Substitutions in a nanobody against SoxS

Target, the bacterial regulatory protein SoxS: MQAAPDRLGYFDISWRTSIMLLRTTFVLLALGAAPAAAELRLMMIEQPGCVWCEAWDREVAPVYDRTAEGQAAPLVRQQLRADLPEGVSLARPATFTPTFVLTEDGHEVGRIEGYPGDSFFWALLGQMLAGRPEG

Starting nanobody, numbered sequentially rather than by an antibody scheme: ELQLVESGGGLVQAGGSLTVSCAASGRTDGITTMGWSRQAPGKERELVAGIIFGDRLYYADTVKGRFTISRDNAKNTLYLQMNSLKPEDTAMYYCAARRVLPDDKFEDYWGQGTQVTVSG

In silico complex, binder last:
Amino acid sequence: MQAAPDRLGYFDISWRTSIMLLRTTFVLLALGAAPAAAELRLMMIEQPGCVWCEAWDREVAPVYDRTAEGQAAPLVRQQLRADLPEGVSLARPATFTPTFVLTEDGHEVGRIEGYPGDSFFWALLGQMLAGRPEG
Amino acid sequence: ELQLVESGGGLVQAGGSLTVSCAASGRTDGITTMGWSRQAPGKERELVAGIIFGDRLYYADTVKGRFTISRDNAKNTLYLQMNSLKPEDTAMYYCAARRVLPDDKFEDYWGQGTQVTVSG
């Protein structure tokens, strides 16, 4: 008793295989389609022997990368006297340490000169990340 | 030692105004940053306002437009003028200061707090 299941079976197998490949493709495309955003970095301009840099390293650095702020603007360390990374521009030279420069696509959009303590560091960084302080 | 003493707290009706003050006394040289934090019962302390390195102002979003921070350098006194007060502003208000020492180290100081209670 050979009903003609081969045509239906072949279609069903091919259709199901195509659906699974499309579902896999859509999931991979969705995971790879993260929205493009401006590239933010927080540049910490530092030098050896900087007591205020050491305070920041003790109080903020251990948690920075795990915070929303640190994930939005990953830290880049910069020596005071070293050349700037390619594509980076400052509004003005840094002359003391620490100086924290928020860059957007390599261009300075704000800075914190000095380390004012962890609470005000987070508050000032938060305002710079918002990008539009209302006076 | 630097001492910070808050005053001016009290009970006020919603929509009202109140000024709290923080008098700094003792070793007041080198104060670079002062500010106000608050803590309501069962909540974590939150930063409210600050004068950072003498001239950069900070206000939390929840108080912006209603609160004004100022400092009288001659009296070494920090003020927080609070207008349009809400029940959510009820908290203990703490003054804080950072003093930079001659060897470039720093010390942080807190006052004892002053209670602000907003009814209504």

Every structure and change in binding described here is predicted, and none is measured.

If the binder takes on Asp104→Arg in CDR3, its engagement with the target is predicted to be greatly enhanced. The aspartate only grazes target Val51. The arginine packs against Val51, hydrogen-bonds to the Gly49 backbone and forms a salt bridge with Glu54, so a long, positive side chain seems to suit this acidic spot. Binder Arg56 also gains contact with target Glu113, and binder Phe106 with Val51. This mutant becomes the reference, the best design so far and the base for further substitutions.

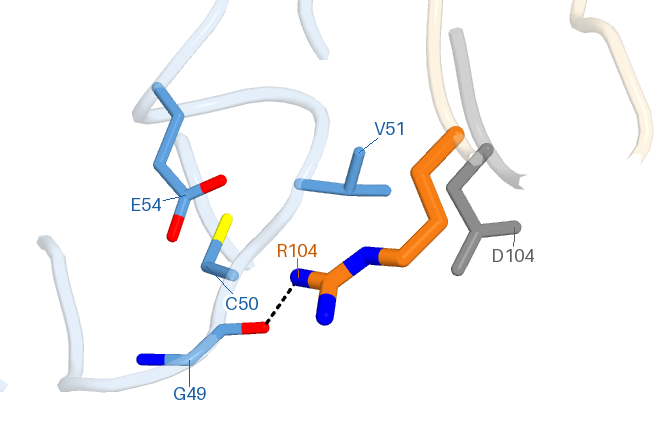
Asp104→Arg, with the old binder laid onto the new pose, the old side chain in gray, the new one in orange and target Gly49, Cys50, Val51 and Glu54 in blue. Dashes in these pictures mark polar contacts in a single prediction; some don't hold up in repeat predictions, and the text doesn't count them.

By the model's reckoning, the CDR1 mutant Thr33→Ile is a far weaker binder than the reference. Threonine hydrogen-bonds to the backbone of target Pro116 and rests against Phe120. Isoleucine touches both but cannot make the bond, and binder Arg56 and Arg98 lose target Glu113 and Gly117, respectively. Either the added bulk or the missing hydroxyl could be responsible.

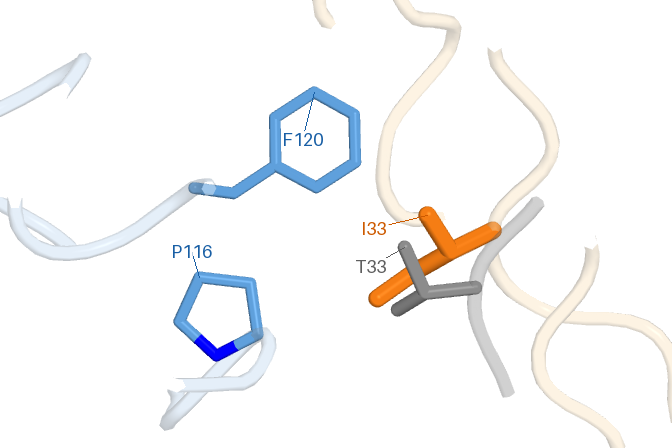
Thr33→Ile beside target Pro116 and Phe120.

My prediction is that Ile52→Leu in CDR2, together with Lys105→Arg in CDR3, strengthens binding. Residue 52 lies against target Pro116 and Phe120 before and after, and neither side chain at 105 keeps a lasting contact. The only addition is between binder Leu47 and target Ser119. The contacts hardly explain the gain, and neither substitution can be credited alone. Both pass into the new reference.

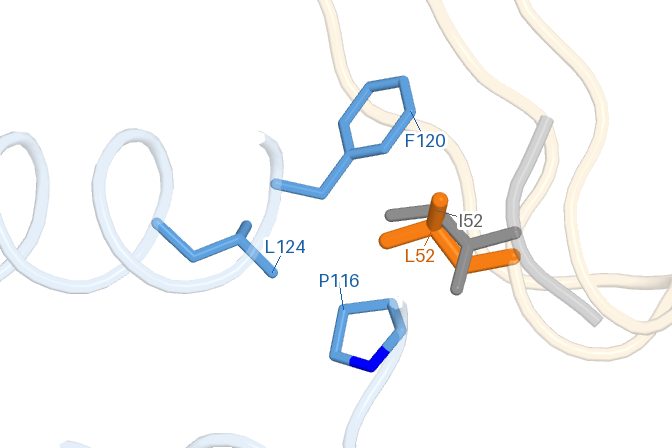
Ile52→Leu with target Pro116, Phe120 and Leu124.

With Arg56→Asn in CDR2 and Arg104→Trp in CDR3, engagement is expected to be impaired. Arg56 holds target Glu113 through packing, a salt bridge and a hydrogen bond to its backbone, all of which the shorter, neutral asparagine gives up. Tryptophan keeps the packing on target Val51, which is all that Arg104 shows in this reference. The loss at Glu113 is a plausible cause, though the tryptophan may contribute. Both arginines stay.

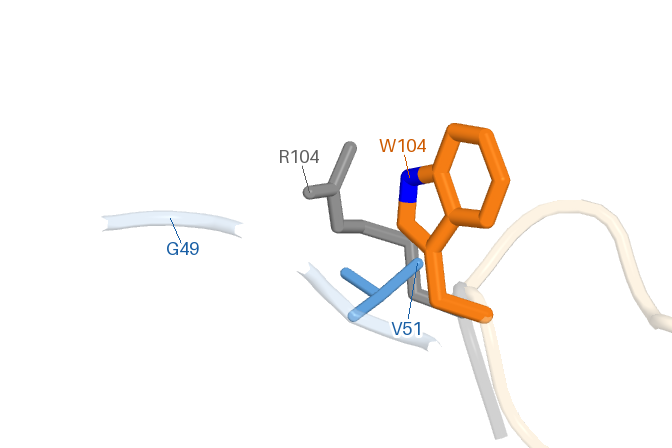
Arg104→Trp near target Gly49 and Val51.

The model makes the CDR2 double mutant Tyr58→Asn, Tyr59→Asn a much weaker binder than the reference. Tyr58 lies along a target helix, against Phe120, Ala123, Leu124 and Gln127, while the backbone of Tyr59 hydrogen-bonds to Gln127. The mutant cannot be placed reliably on the target, so its contacts are unknown. Lost aromatic packing is a reasonable suspect, but the two substitutions are not separated here.

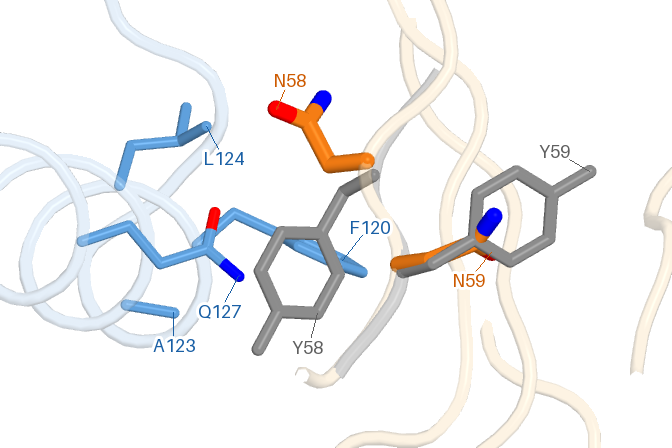
Tyr58→Asn and Tyr59→Asn laid onto the earlier design's pose, with target Phe120, Ala123, Leu124 and Gln127.

I expect Gly50→Val in CDR2 to strengthen binding. Glycine scarcely reaches target Phe120, whereas valine packs against it, probably filling a hydrophobic gap. The pose shifts as well. Framework Leu47 moves from target Ser119 to Ala123 and Leu124, binder Leu52 trades Phe120 for Gly114, and binder Thr33 loses its hydrogen bond to Pro116. This mutant becomes the reference.

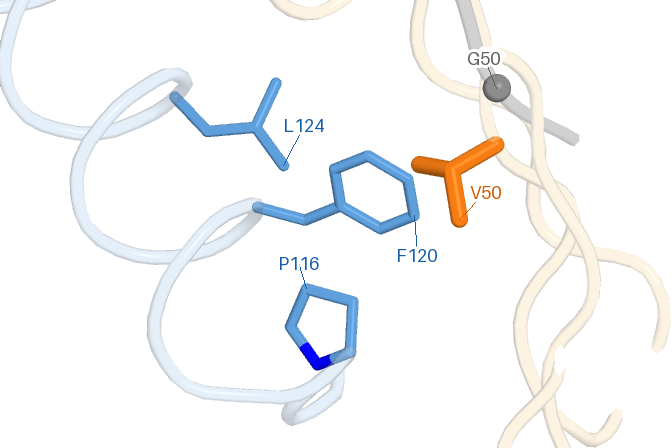
Gly50→Val with target Pro116, Phe120 and Leu124.

If the binder takes on Tyr58→Asn alone, its engagement is predicted to be severely impaired. In the shifted pose, the tyrosine packs against target Ile112 and Leu124 and hydrogen-bonds to the Glu113 backbone. Asparagine keeps only Leu124, and framework Trp110 loses target Phe120. The small amide is presumably too short to span the target's strand and helix as the ring does.

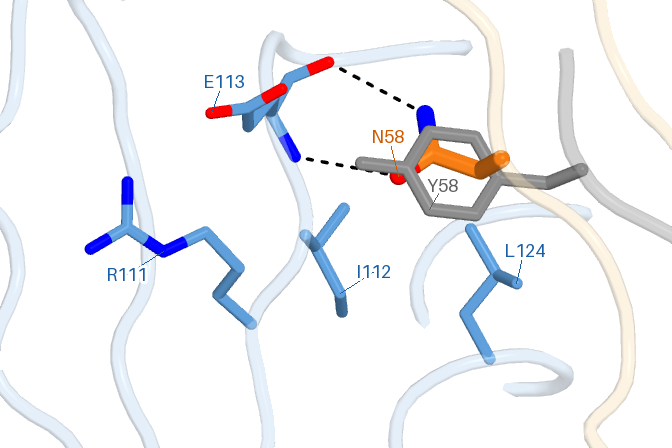
Tyr58→Asn with target Arg111, Ile112, Glu113 and Leu124.

As modelled, the Arg104→Gly mutant binds far more weakly than the reference. Here the arginine has its hydrogen bond to target Gly49, its packing on Val51 and its salt bridge with Glu54, while its backbone bonds to target Arg58. Glycine is left just brushing Arg58, and the binder's Trp110 contact goes too. This suggests that the earlier gain comes from what arginine supplies, beyond the removal of a negative charge.

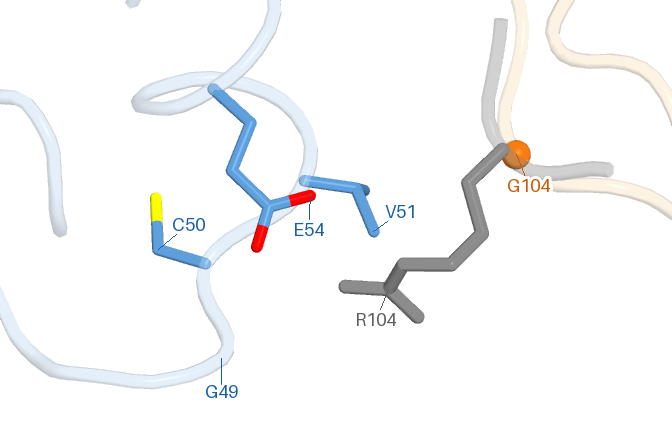
Arg104→Gly with target Gly49, Cys50, Val51 and Glu54.

My prediction for Thr33→Ile, now on the reference carrying Val50, is that it weakens binding greatly. Threonine here simply packs against target Pro116. Isoleucine keeps that contact and adds target Trp52, but binder Arg98 comes away from Gly117 and Trp110 from Phe120. With no hydrogen bond to lose this time, crowding by the larger side chain is the likelier explanation.

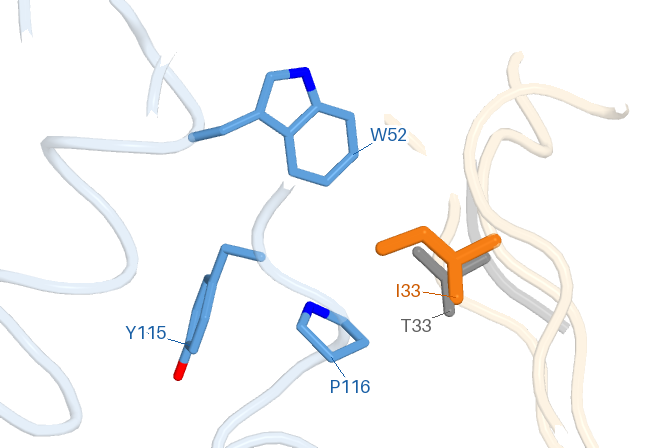
Thr33→Ile with target Trp52, Tyr115 and Pro116.

With Thr32→Ala in CDR1, engagement is expected to be impaired. Threonine makes only glancing contact with target Trp52, while in the mutant both the alanine and binder Val100 pack against it. These added contacts do not account for the decline, and Thr32 stays.

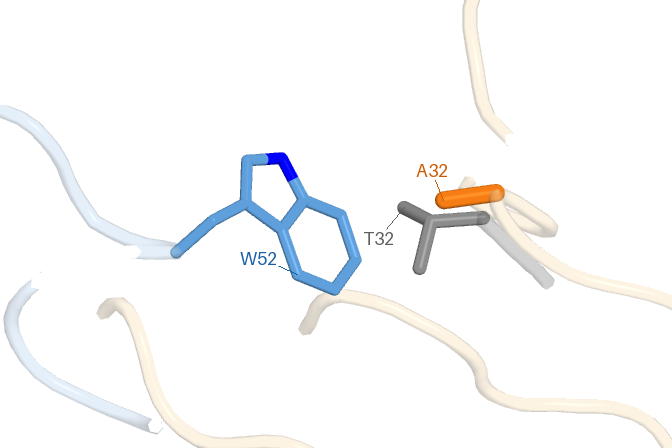
Thr32→Ala beside target Trp52.

By the model's reckoning, the Leu52→Glu mutant is a far weaker binder than the reference. Leucine covers the target loop at Gly114, Tyr115 and Pro116. With glutamate, no dependable pose emerges. A likely reason is the cost of burying a carboxylate against a stretch with no positive charge to balance it.

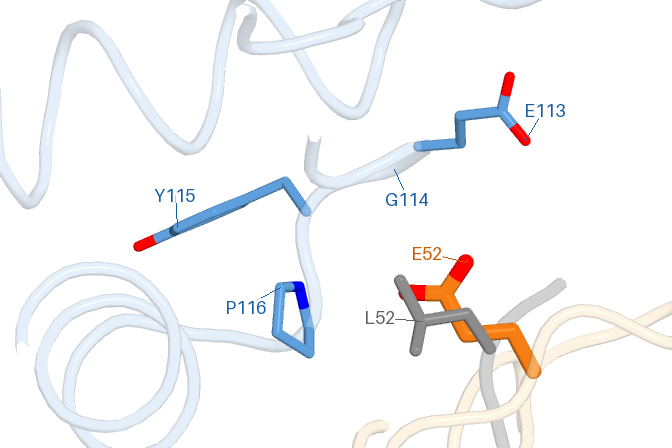
Leu52→Glu laid onto the earlier design's pose, with target Glu113, Gly114, Tyr115 and Pro116.

I expect Gly35→Arg in CDR1 to weaken binding sharply. Glycine is barely within reach of target Phe120, whereas arginine packs against it and hydrogen-bonds to the Pro116 backbone. However, binder Leu52, Ala96 and Arg98 lose target Tyr115, Phe120 and Gly117, respectively. The long side chain appears to make its own contacts at its neighbours' expense.

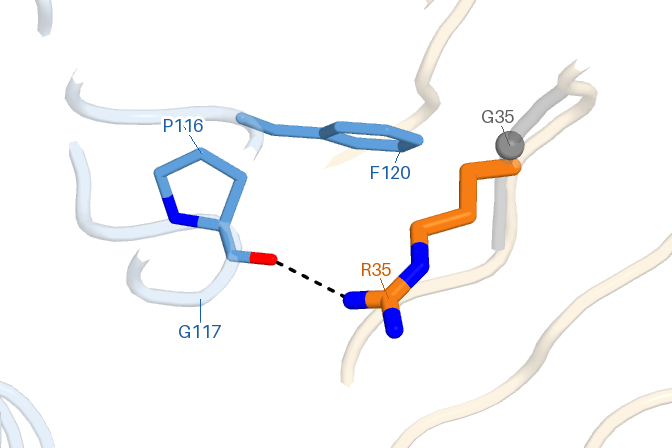
Gly35→Arg with target Pro116, Gly117 and Phe120.

If the binder takes on Phe106→Asp in CDR3, its engagement is predicted to be greatly impaired. The phenylalanine sits on a hydrophobic helical patch formed by target Val51, Trp52 and Ala55. Aspartate abandons that packing and puts a negative charge near target Glu59, and both effects probably hurt. Binder Val100 picks up Trp52, but Arg104 loses its bond to target Gly49 and Trp110 leaves target Phe120.

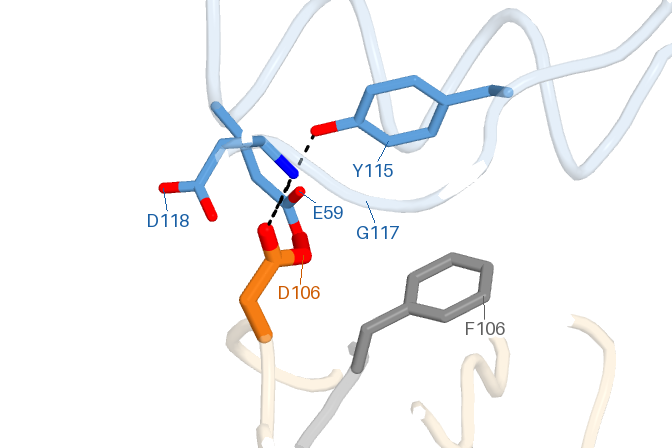
Phe106→Asp, with the old binder laid onto the new pose, near target Glu59, Tyr115, Gly117 and Asp118.

The model rates the CDR3 mutant Arg105→Glu about as good a binder as the reference. The arginine only skims target Arg58, and glutamate forms a salt bridge with it. That pairing brings no clear benefit, perhaps because it merely repays the cost of drawing both charges out of water. The reference keeps Arg105.

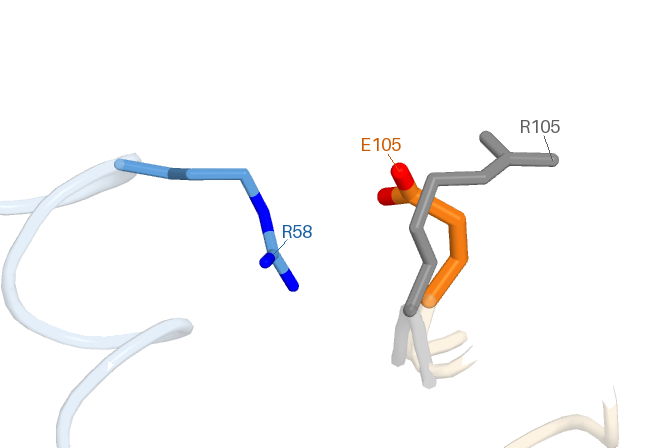
Arg105→Glu beside target Arg58.

My prediction is that Leu52→Val leaves binding essentially unchanged. Valine retains target Gly114 and Pro116 but misses Tyr115, so a smaller aliphatic side chain seems sufficient. Binder Trp110 loses target Phe120 here too, which suggests that this loss alone does not explain the large declines in other mutants. Leu52 stays.

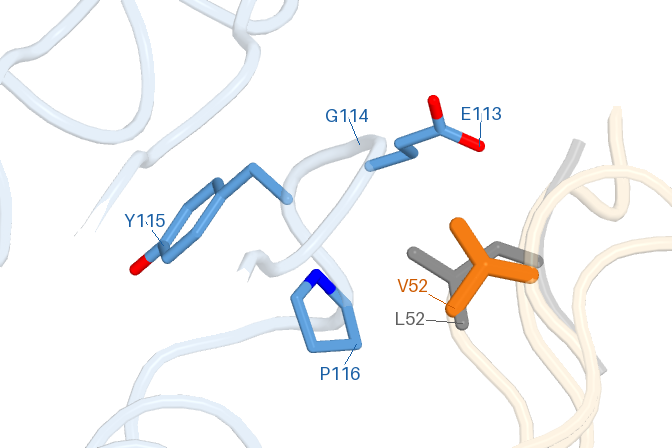
Leu52→Val with target Glu113, Gly114, Tyr115 and Pro116.

With Thr33→Val, engagement is expected to be preserved. Valine packs against target Pro116 as threonine does, although binder Phe53 loses target Trp52. Valine is close to threonine in size and has no hydroxyl, which supports the inference that, in this pose, isoleucine suffers from its extra bulk. The reference is unchanged.

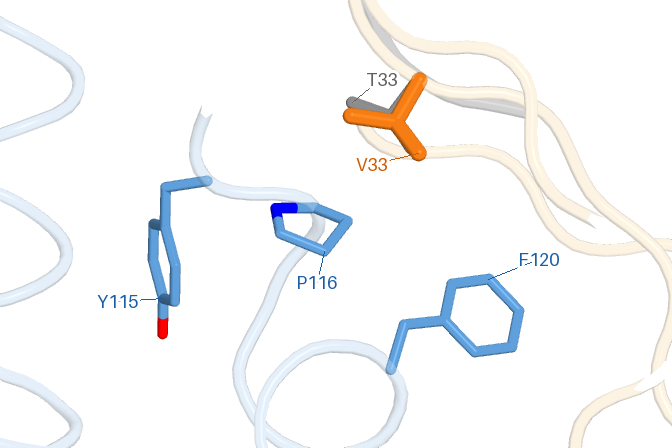
Thr33→Val with target Tyr115, Pro116 and Phe120.

The best design overall carries Gly50→Val, Ile52→Leu, Asp104→Arg and Lys105→Arg. It is predicted to bind far better than the start, and its interface is modelled with confidence.

Final sequence: ELQLVESGGGLVQAGGSLTVSCAASGRTDGITTMGWSRQAPGKERELVAVILFGDRLYYADTVKGRFTISRDNAKNTLYLQMNSLKPEDTAMYYCAARRVLPDRRFEDYWGQGTQVTVSG

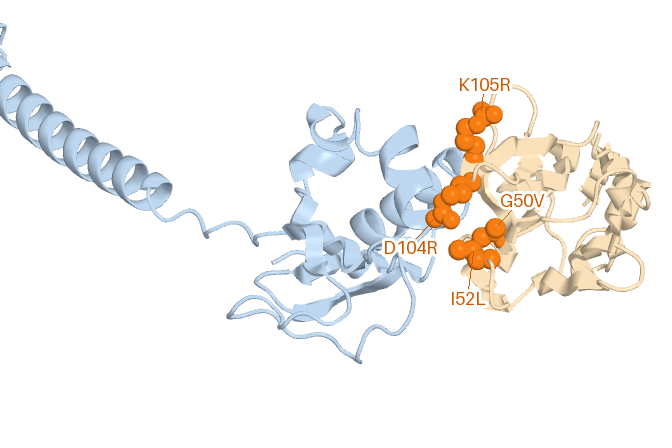
The whole final complex, with the target in pale blue, the binder in pale orange and the side chains that differ from the start as orange spheres.

The predictions favor a close hydrophobic fit over the target's Gly114–Pro116 loop and the helix bearing Phe120 and Leu124. On the binder, that means valine at 50, leucine or valine at 52 and tyrosine at 58, with Leu47 packing alongside. In CDR3 they favor phenylalanine at 106 against target Val51, Trp52 and Ala55, and arginine at 104 beside target Glu54. Binder Arg56 and Arg98 pair with target Glu113 and Glu59, though neither is tested alone. Binder position 105 accepts either charge, 33 accepts threonine or valine, and 32 does better with threonine than alanine. The changes to avoid are extra bulk at 33 or 35, acidic side chains at 52, 104 or 106, and small replacements for Tyr58 or Arg104.